Q: An arginine sits on a helix of the target, a bacterial anti-sigma factor antagonist, near a mixture of charged and greasy side chains. The binder is an antibody Fv with heavy (HC) and light (LC) chains, each numbered sequentially.

Target: MQSLRRALGLPSVVGCRSVSLDVQTRQTEAGVTVVVPSGRLDVAGAPALKEAIGDAVKNGPPRLVIDLEGVSFVDSTGLGSVIAALKLVRGSRGDLRLAAPNQQVRVVLELTTLDRVFAYYPTVEDALTDF

Starting design: VH: EVKLEESGGGLVQPGGSMKLSCATSGFTFSDYSMDWVRQSPEKGLEWVAEIENKLLDYATYYAESVKGRFTISRDDSKRRVYLQMNTLRAEDTGIYYCTGRFNSPDPLEYWGQGTLVTVSA VL: DVVMTQTPLSLPVSLGNQASISCRSSQSLYSGPGMYRLHWYLQKPGQSPKLLIYKASNRFSGVPDRFSGSGSGTDFTLKISRVEAEDLGVYFCSQSRNYRVTFGSGTKLEIK

Predicted complex (target, then binder):
Amino acid sequence: MQSLRRALGLPSVVGCRSVSLDVQTRQTEAGVTVVVPSGRLDVAGAPALKEAIGDAVKNGPPRLVIDLEGVSFVDSTGLGSVIAALKLVRGSRGDLRLAAPNQQVRVVLELTTLDRVFAYYPTVEDALTDF
Amino acid sequence: EVKLEESGGGLVQPGGSMKLSCATSGFTFSDYSMDWVRQSPEKGLEWVAEIENKLLDYATYYAESVKGRFTISRDDSKRRVYLQMNTLRAEDTGIYYCTGRFNSPDPLEYWGQGTLVTVSA
Amino acid sequence: DVVMTQTPLSLPVSLGNQASISCRSSQSLYSGPGMYRLHWYLQKPGQSPKLLIYKASNRFSGVPDRFSGSGSGTDFTLKISRVEAEDLGVYFCSQSRNYRVTFGSGTKLEIK
């Protein structure tokens, strides 16, 4: 970790538990929301993703890209959260695209046949094309 | 051999109701989304409704022209899909096809032979 | 909704000749590198529509190789290299990009 701990003799300080998934969002000029999770998409990370997707659909057009480049691992609970996101966006008459999955994520999508359910793309730029 | 057989069509007065059924065999029904598509001389082919499989919690979608009047449903144990049509209008007249696709963005892979629905006074 | 425009609406052809049918969408059907959610169906006389070509260029099972699809973006073409009597009927293009299906008005392929 950071060798910074030492700031004040406080216990390394962050008084909250570490999250297995960090989620950031940005919006393009065309109104597409790009959701950027980093870390593990599992039982611990799924709530953070669900919250970000819900906020994006509530606060903007339901055109979402999930940028998976920073997702190192996904399990069945994590997939469930992505499926729930798809349902929410489709229910709002929108669409959800996945971008930049690593090899582990691609294998999981293929083994579960979810590679036929999701539109996924090599890069975020590809996912934004004509969106 | 994949087989889809629609039934339940016929003549009905405006404002009436009718329930279509589609019996399926020859494919893994529980993996497929199911749709109804209708055909008329005036409008050609028109998608009517979709019901997704269990993975997507049997989510349903409807064309605007039928929303609130039609209900799609399925019974995976019987490998059947249904279309309940209420408050029928003359413009609902057409041949109704049961169709299947692996999921929503896939092509309509399987088609039945259709059942005729005529809405006329 | 995505509007699908087919041309021509009627296509008379001599048997053995090539036929070419055009389909244009009101929005791009791009769904990934090399993937367009544009499909072709054939409705033979007295029958229901049947899937012929999916994702712009892939022949469905049992479809003869004289059928080929091409195109990208918003402009797509179906070609039949040597028309046979069994190919006569109405051809429909369709899109599934936005999960809601829409169809073209159809092209009737008939004997010249």
């Amino acid at each position: 970790m950071q060798s910074l701990r030492r700031a004040l003799g406080l216990p390394s300080v962050v008084g909250c538990r570490s999250v297995s998934l960090d989620v950031q969002t940005r919006q393009t000029e065309a109104g597409v929301t790009v959701v950027v999770p980093s870390g593990r998409l599992d039982v611990a990370g799924a709530p953070a993703l669900k919250e970000a997707i819900g906020d994006a659909v509530k606060n903007g057009p339901p055109r979402l890209v999930i940028d998976l480049e920073g997702v190192s691992f996904v399990d069945s609970t994590g997939l469930g959260s992505v499926i729930a996101a798809l349902k929410l966006v489709r229910g709002s008459r929108g669409d959800l695209r996945l971008a930049a999955p690593n090899q582990q994520v691609r294998v999981v999508l293929e083994l579960t046949t979810l590679d036929r359910v999701f539109a996924y793309y090599p890069t975020v730029e590809d996912a934004l094309t004509d969106f | 051999e994949v087989k889809l057989e629609e039934s339940g069509g016929g003549l009905v007065q405006p404002g009436g109701s009718m329930k279509l059924s589609c019996a399926t065999s020859g494919f893994t029904f529980s993996d497929y989304s199911m749709d109804w598509v209708r055909q008329s001389p005036e409008k050609g082919l028109e998608w009517v409704a979709e019901i997704e499989n269990k993975l997507l919690d049997y989510a349903t979608y409807y064309a605007e022209s039928v929303k609130g009047r039609f209900t799609i449903s399925r019974d995976d144990s019987k490998r059947r899909v249904y279309l309940q049509m209420n408050t029928l209008r003359a413009e609902d007249t057409g041949i109704y096809y049961c169709t299947g696709r692996f999921n929503s963005p896939d092509p309509l892979e399987y088609w039945g032979q259709g059942t005729l629905v005529t809405v006329s006074a | 909704d995505v509007v699908m425009t087919q041309t021509p609406l009627s296509l008379p052809v001599s048997l053995g000749n090539q036929a070419s049918i055009s389909c244009r969408s009101s929005q791009s059907l791009y769904s990934g590198p090399g993937m367009y959610r544009l499909h072709w169906y054939l409705q033979k006389p007295g029958q229901s529509p049947k899937l012929l070509i999916y994702k712009a260029s892939n022949r469905f099972s049992g479809v003869p190789d004289r059928f080929s699809g091409s195109g990208s973006g918003t402009d797509f073409t179906l070609k039949i290299s040597r028309v046979e009597a069994e190919d006569l009927g109405v051809y429909f293009c369709s899109q599934s990009r936005n999960y809601r299906v829409t169809f073209g008005s159809g092209t009737k392929l008939e004997i010249k």

How should I read what follows?

A: Every structure and binding effect here is computed, not measured, and may be mistaken. Each step is compared with the parent, the best design so far. The starting design has no dependable placement on the target.

Q: Would HC D106T, in CDR-H3, outcompete the starting design?

A: No, it is predicted to lose. The substitution trades a negative charge for a small neutral side chain. Neither version docks convincingly, so contacts cannot explain the difference.

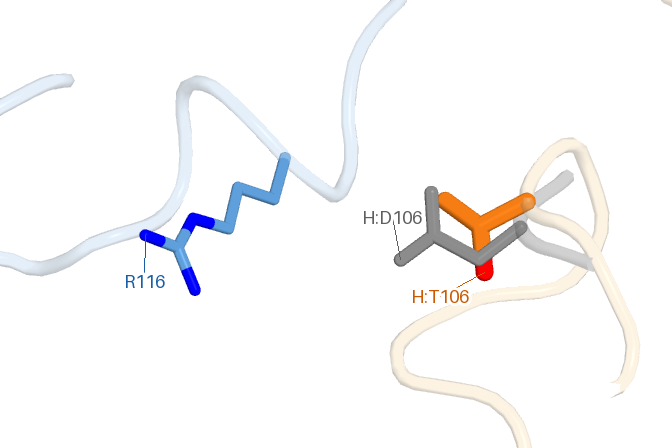
HC D106T near target R116, with the old side chain gray, the new one orange and target residues blue. Only one of the repeated predictions is pictured each time, with dashes for its possible hydrogen bonds; the text counts only contacts that most of the models share.

Q: How does HC P105R, next door, change affinity?

A: It probably raises it, and this variant becomes the parent. A credible pose appears, with HC R105 forming a salt bridge to target D95 and resting against A119, though it lies near the like charge of target R90. Arginine offers reach and hydrogen-bond donors that proline lacks, which may help anchor the loop.

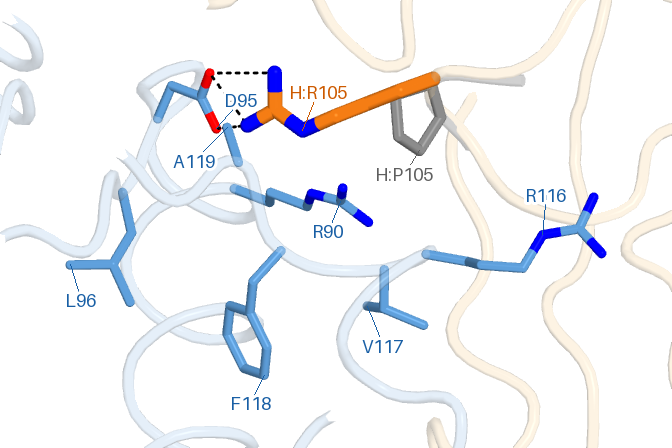
HC P105R with target residues including R90, D95 and A119.

Q: Is HC D57E + LC M35E + LC R100L beneficial, detrimental or neutral?

A: Beneficial, by prediction, and all three carry forward. In CDR-H2, the longer HC E57 keeps the salt bridge to target K87 and also lies against that lysine. In CDR-L3, losing LC R100 removes a positive charge near target R93. Position 35, in CDR-L1, makes no lasting contact either way.

Elsewhere, HC R105 no longer crowds target R90, while HC N103 stops leaning on target R116 and LC Y30 loses a hydrogen bond to target D126. Less repulsion is a plausible cause, but no single substitution can take the credit.

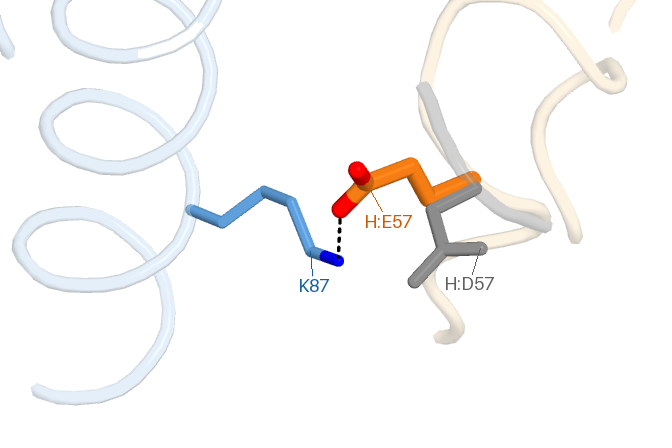
HC D57E beside target K87.

Q: Would HC L55A, in CDR-H2, beat this parent?

A: No, the prediction has it losing. The leucine nestles against target L114, whereas alanine only grazes target I83. This hydrophobic patch seems to need the longer side chain.

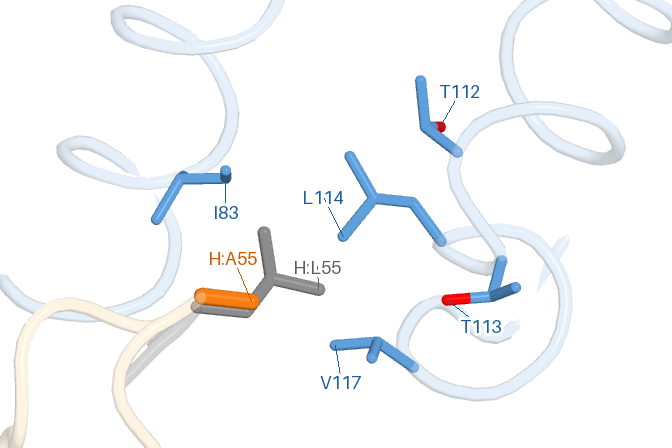
HC L55A with target residues including I83, L114 and V117.

Q: What does LC S28H, in CDR-L1, do to affinity?

A: It probably lowers it. Serine both touches and hydrogen-bonds to target D130, and histidine keeps only the touch. A new bond from the LC S31 backbone to target Y121 apparently does not compensate.

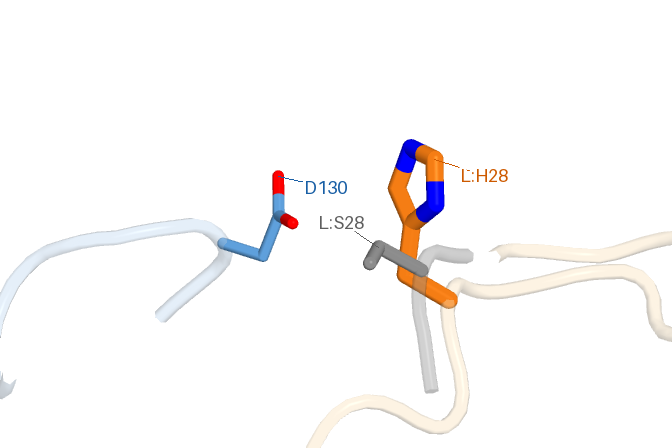
LC S28H beside target D130.

Q: Which label fits LC S31G, in the same loop?

A: Neutral, as modelled, so the parent stays. Serine and glycine both just brush target Y121, suggesting that this side chain contributes little. LC Y30 regains its hydrogen bond to target D126 without evident benefit.

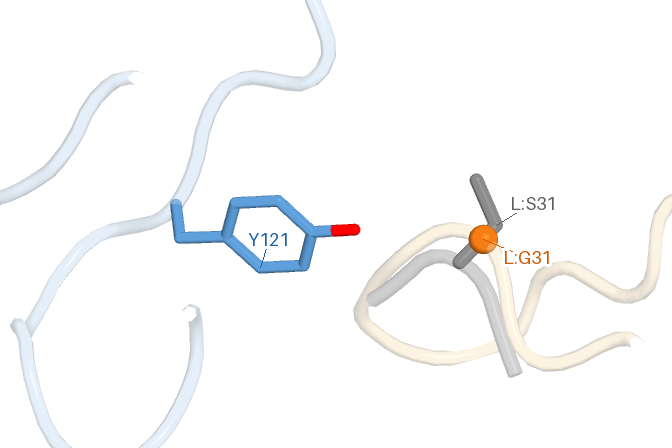
LC S31G beside target Y121.

Q: Would HC N103Q + S104E + R105M outcompete the parent?

A: No, it is expected to lose badly, and no reliable pose remains. In the parent, HC N103 hydrogen-bonds to the target R116 backbone and sits against V117, HC S104 skims target R90, and HC R105 rests on target A119. Glutamine may overshoot the backbone, and methionine lacks arginine's donors, but these effects cannot be separated.

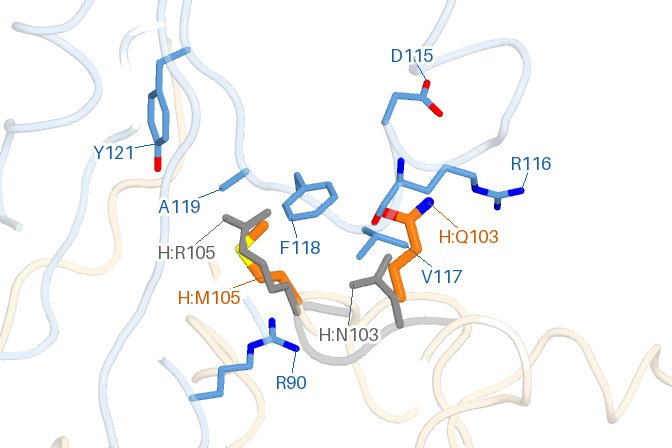
HC R105M and N103Q laid onto the parent's pose, near target R116, V117 and A119.

Q: How does LC R97T, in CDR-L3, affect affinity?

A: It probably leaves it unchanged and is not kept. The binder's arginine hydrogen-bonds to the target D130 backbone but lies near the target's own R97. Threonine gives up both bond and repulsion, only glancing off target D95, while LC N98 gains hydrogen bonds to target R90 and the G94 backbone. Gains and losses may cancel.

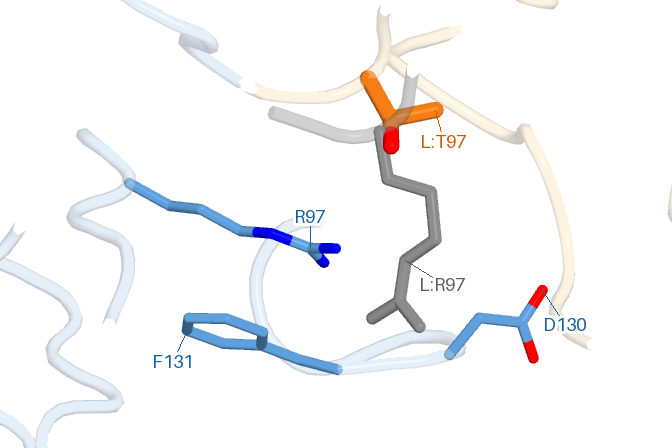
LC R97T with target R97, D130 and F131.

Q: How would you label LC Y30R, in CDR-L1?

A: Neutral in the predictions, so the parent stands. Tyrosine lies against target Y121 and T129. Arginine instead makes a salt bridge and a backbone hydrogen bond with target D126, and the LC S31 backbone bonds to Y121. An exposed salt bridge competes with water, so it may only repay the lost packing.

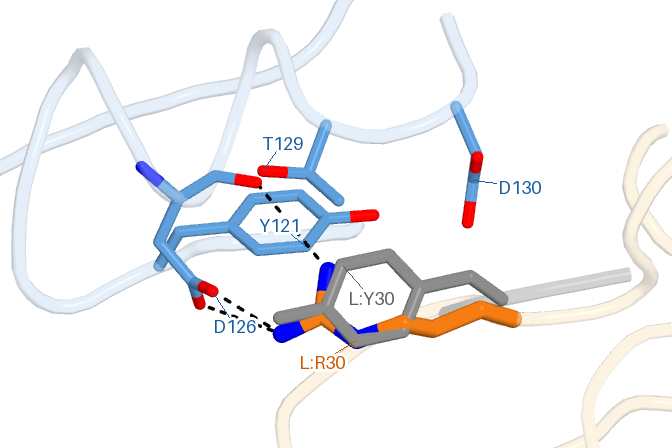
LC Y30R with target Y121, D126, T129 and D130.

Q: Would HC F102Y + LC Y30R + LC N98K win against the parent?

A: No, it is predicted to fall far behind. LC R30 repeats its contacts with target D126, and either aromatic at HC 102, in CDR-H3, rests on target R116. LC K98 loses the asparagine's faint contact with target G94 and D95.

Since LC Y30R is neutral alone, suspicion falls on the other two or on the combination. Lysine may be unwelcome on this arginine-rich surface, but the contacts do not account for so large a drop.

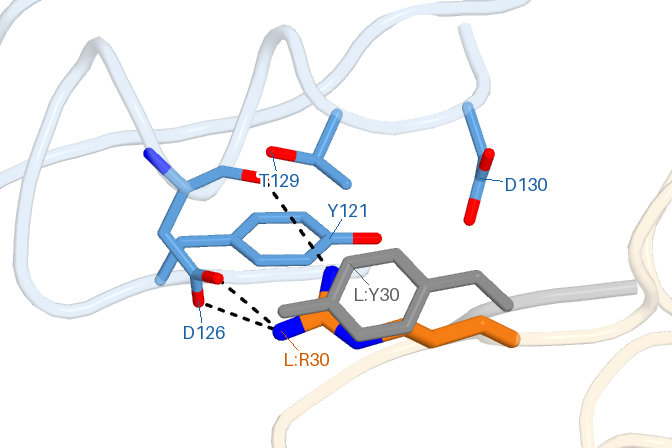
LC Y30R, one of this step's substitutions, with target Y121, D126 and T129.

Q: How does HC L56S, in CDR-H2, change affinity?

A: It probably lowers it sharply. Leucine presses against target V117, and with serine the pose becomes uncertain. A small polar group would leave that greasy surface uncovered.

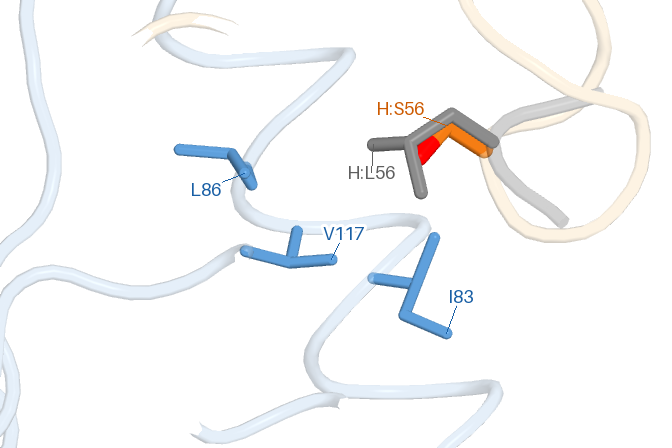
HC L56S with target I83, L86 and V117.

Q: And the label for HC L56K?

A: Strongly detrimental, by prediction, again without a trustworthy pose. Lysine has the length to reach target V117 but would bring a charge into hydrophobic surroundings, so size alone seems insufficient.

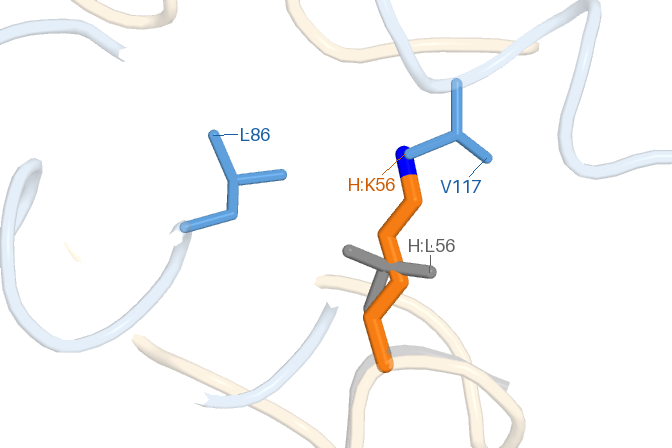
HC L56K laid onto the parent's pose, near target L86 and V117.

Q: Would HC F102Q + LC S28H + LC Y99D outcompete the parent?

A: No, it is expected to lose by a wide margin, with no settled placement. The parent has HC F102 against target R116 and LC S28 bonded to target D130. LC Y99, in CDR-L3, lies along target R90 and hydrogen-bonds to its backbone. Aromatic rings make good partners for arginine, so removing both may be costly. However, LC S28H is already unfavorable alone, and the blame cannot be divided.

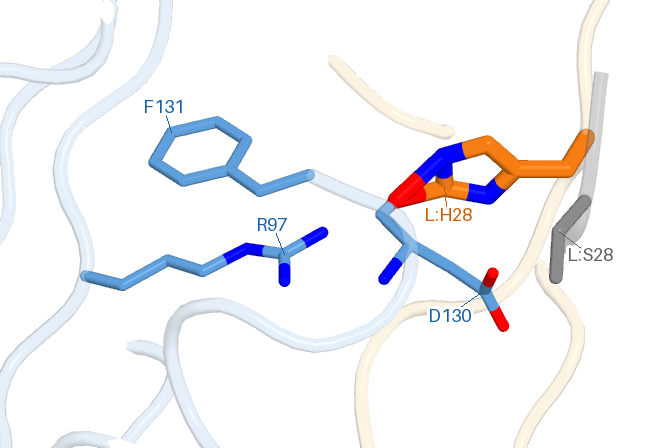
LC S28H, one of this step's substitutions, with target R97, D130 and F131.

Q: What happens to affinity with HC L56F?

A: It probably falls, though less than with serine or lysine. Phenylalanine keeps the contact with target V117 and adds I83 and L86, yet the extra contact does not pay. Hydrophobicity seems to preserve the pose, while leucine's shape may fit better than a rigid ring.

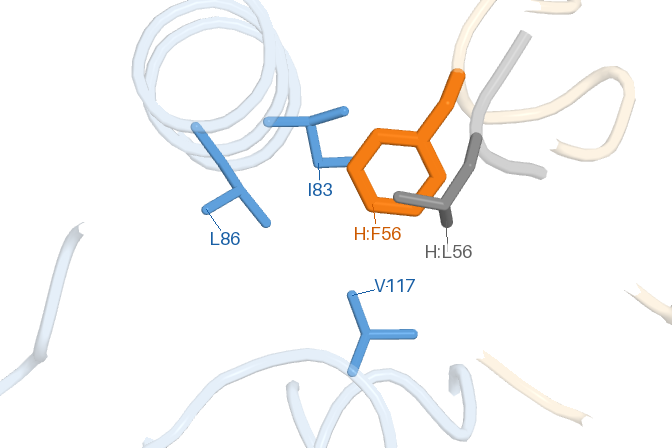
HC L56F with target I83, L86 and V117.

Q: Is LC Y30N beneficial, detrimental or neutral?

A: Strongly beneficial, as computed, and it becomes the parent. In place of tyrosine's packing on target Y121 and T129, asparagine hydrogen-bonds to target R97 and Y121, and its backbone also bonds to that arginine. The LC G32 backbone gains a bond to target Y121, and HC R105 gains bonds to the backbone of target R116 and V117.

LC S28 loses its bond to target D130, but LC R97 no longer sits near the target's like charge. A compact amide may let both chains seat better, which neither bulky tyrosine nor long arginine seems to allow.

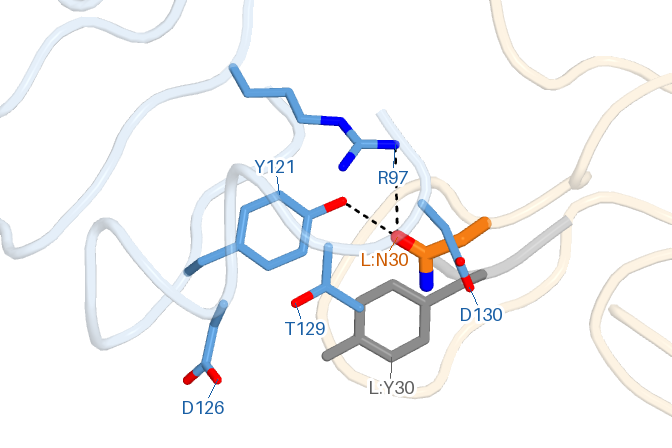
LC Y30N with target residues including R97, Y121 and T129.

Q: Which design is best overall?

A: The one carrying HC D57E + P105R and LC Y30N + M35E + R100L. It is predicted to bind far better than the start, with a confidently modelled interface.

Final design: VH: EVKLEESGGGLVQPGGSMKLSCATSGFTFSDYSMDWVRQSPEKGLEWVAEIENKLLEYATYYAESVKGRFTISRDDSKRRVYLQMNTLRAEDTGIYYCTGRFNSRDPLEYWGQGTLVTVSA VL: DVVMTQTPLSLPVSLGNQASISCRSSQSLNSGPGEYRLHWYLQKPGQSPKLLIYKASNRFSGVPDRFSGSGSGTDFTLKISRVEAEDLGVYFCSQSRNYLVTFGSGTKLEIK

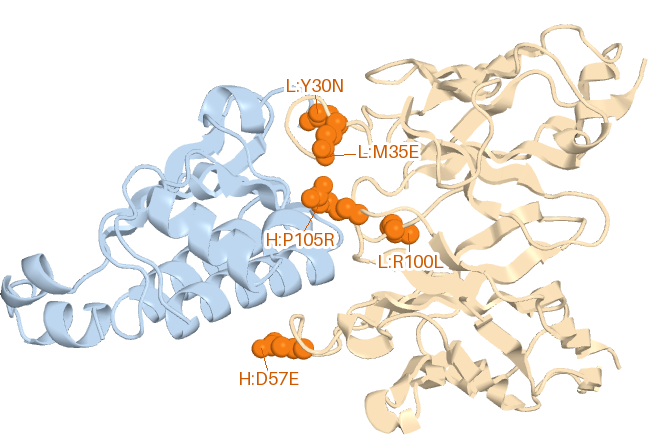
The whole final complex, with the target pale blue, the binder pale orange and side chains that differ from the start as orange spheres.

Q: What does this target want from a binder?

A: The predictions favor leucines at HC 55 and 56, covering target L114, I83 and V117. They also favor hydrogen-bonding side chains of the right reach: asparagine at LC 30 for target R97 and Y121, and arginine at HC 105 for the target backbone from R116 to F118. HC N103 joins that backbone network, although it is never varied alone.

Acidic residues meet the target's positive charges in the final model: HC E52 with R90, HC E57 with K87, HC D106 with R116, and HC E64 and LC D1 with R93. The rings of HC F102 and LC Y99 lie against target R116 and R90. Most of these pairings are not tested individually.

The predictions disfavor shrinking either leucine, putting a polar, charged or aromatic residue at HC 56, and placing histidine at LC 28. Positive charge beside the target's arginines also looks best avoided, though the evidence is weaker and HC K67 remains near target R93.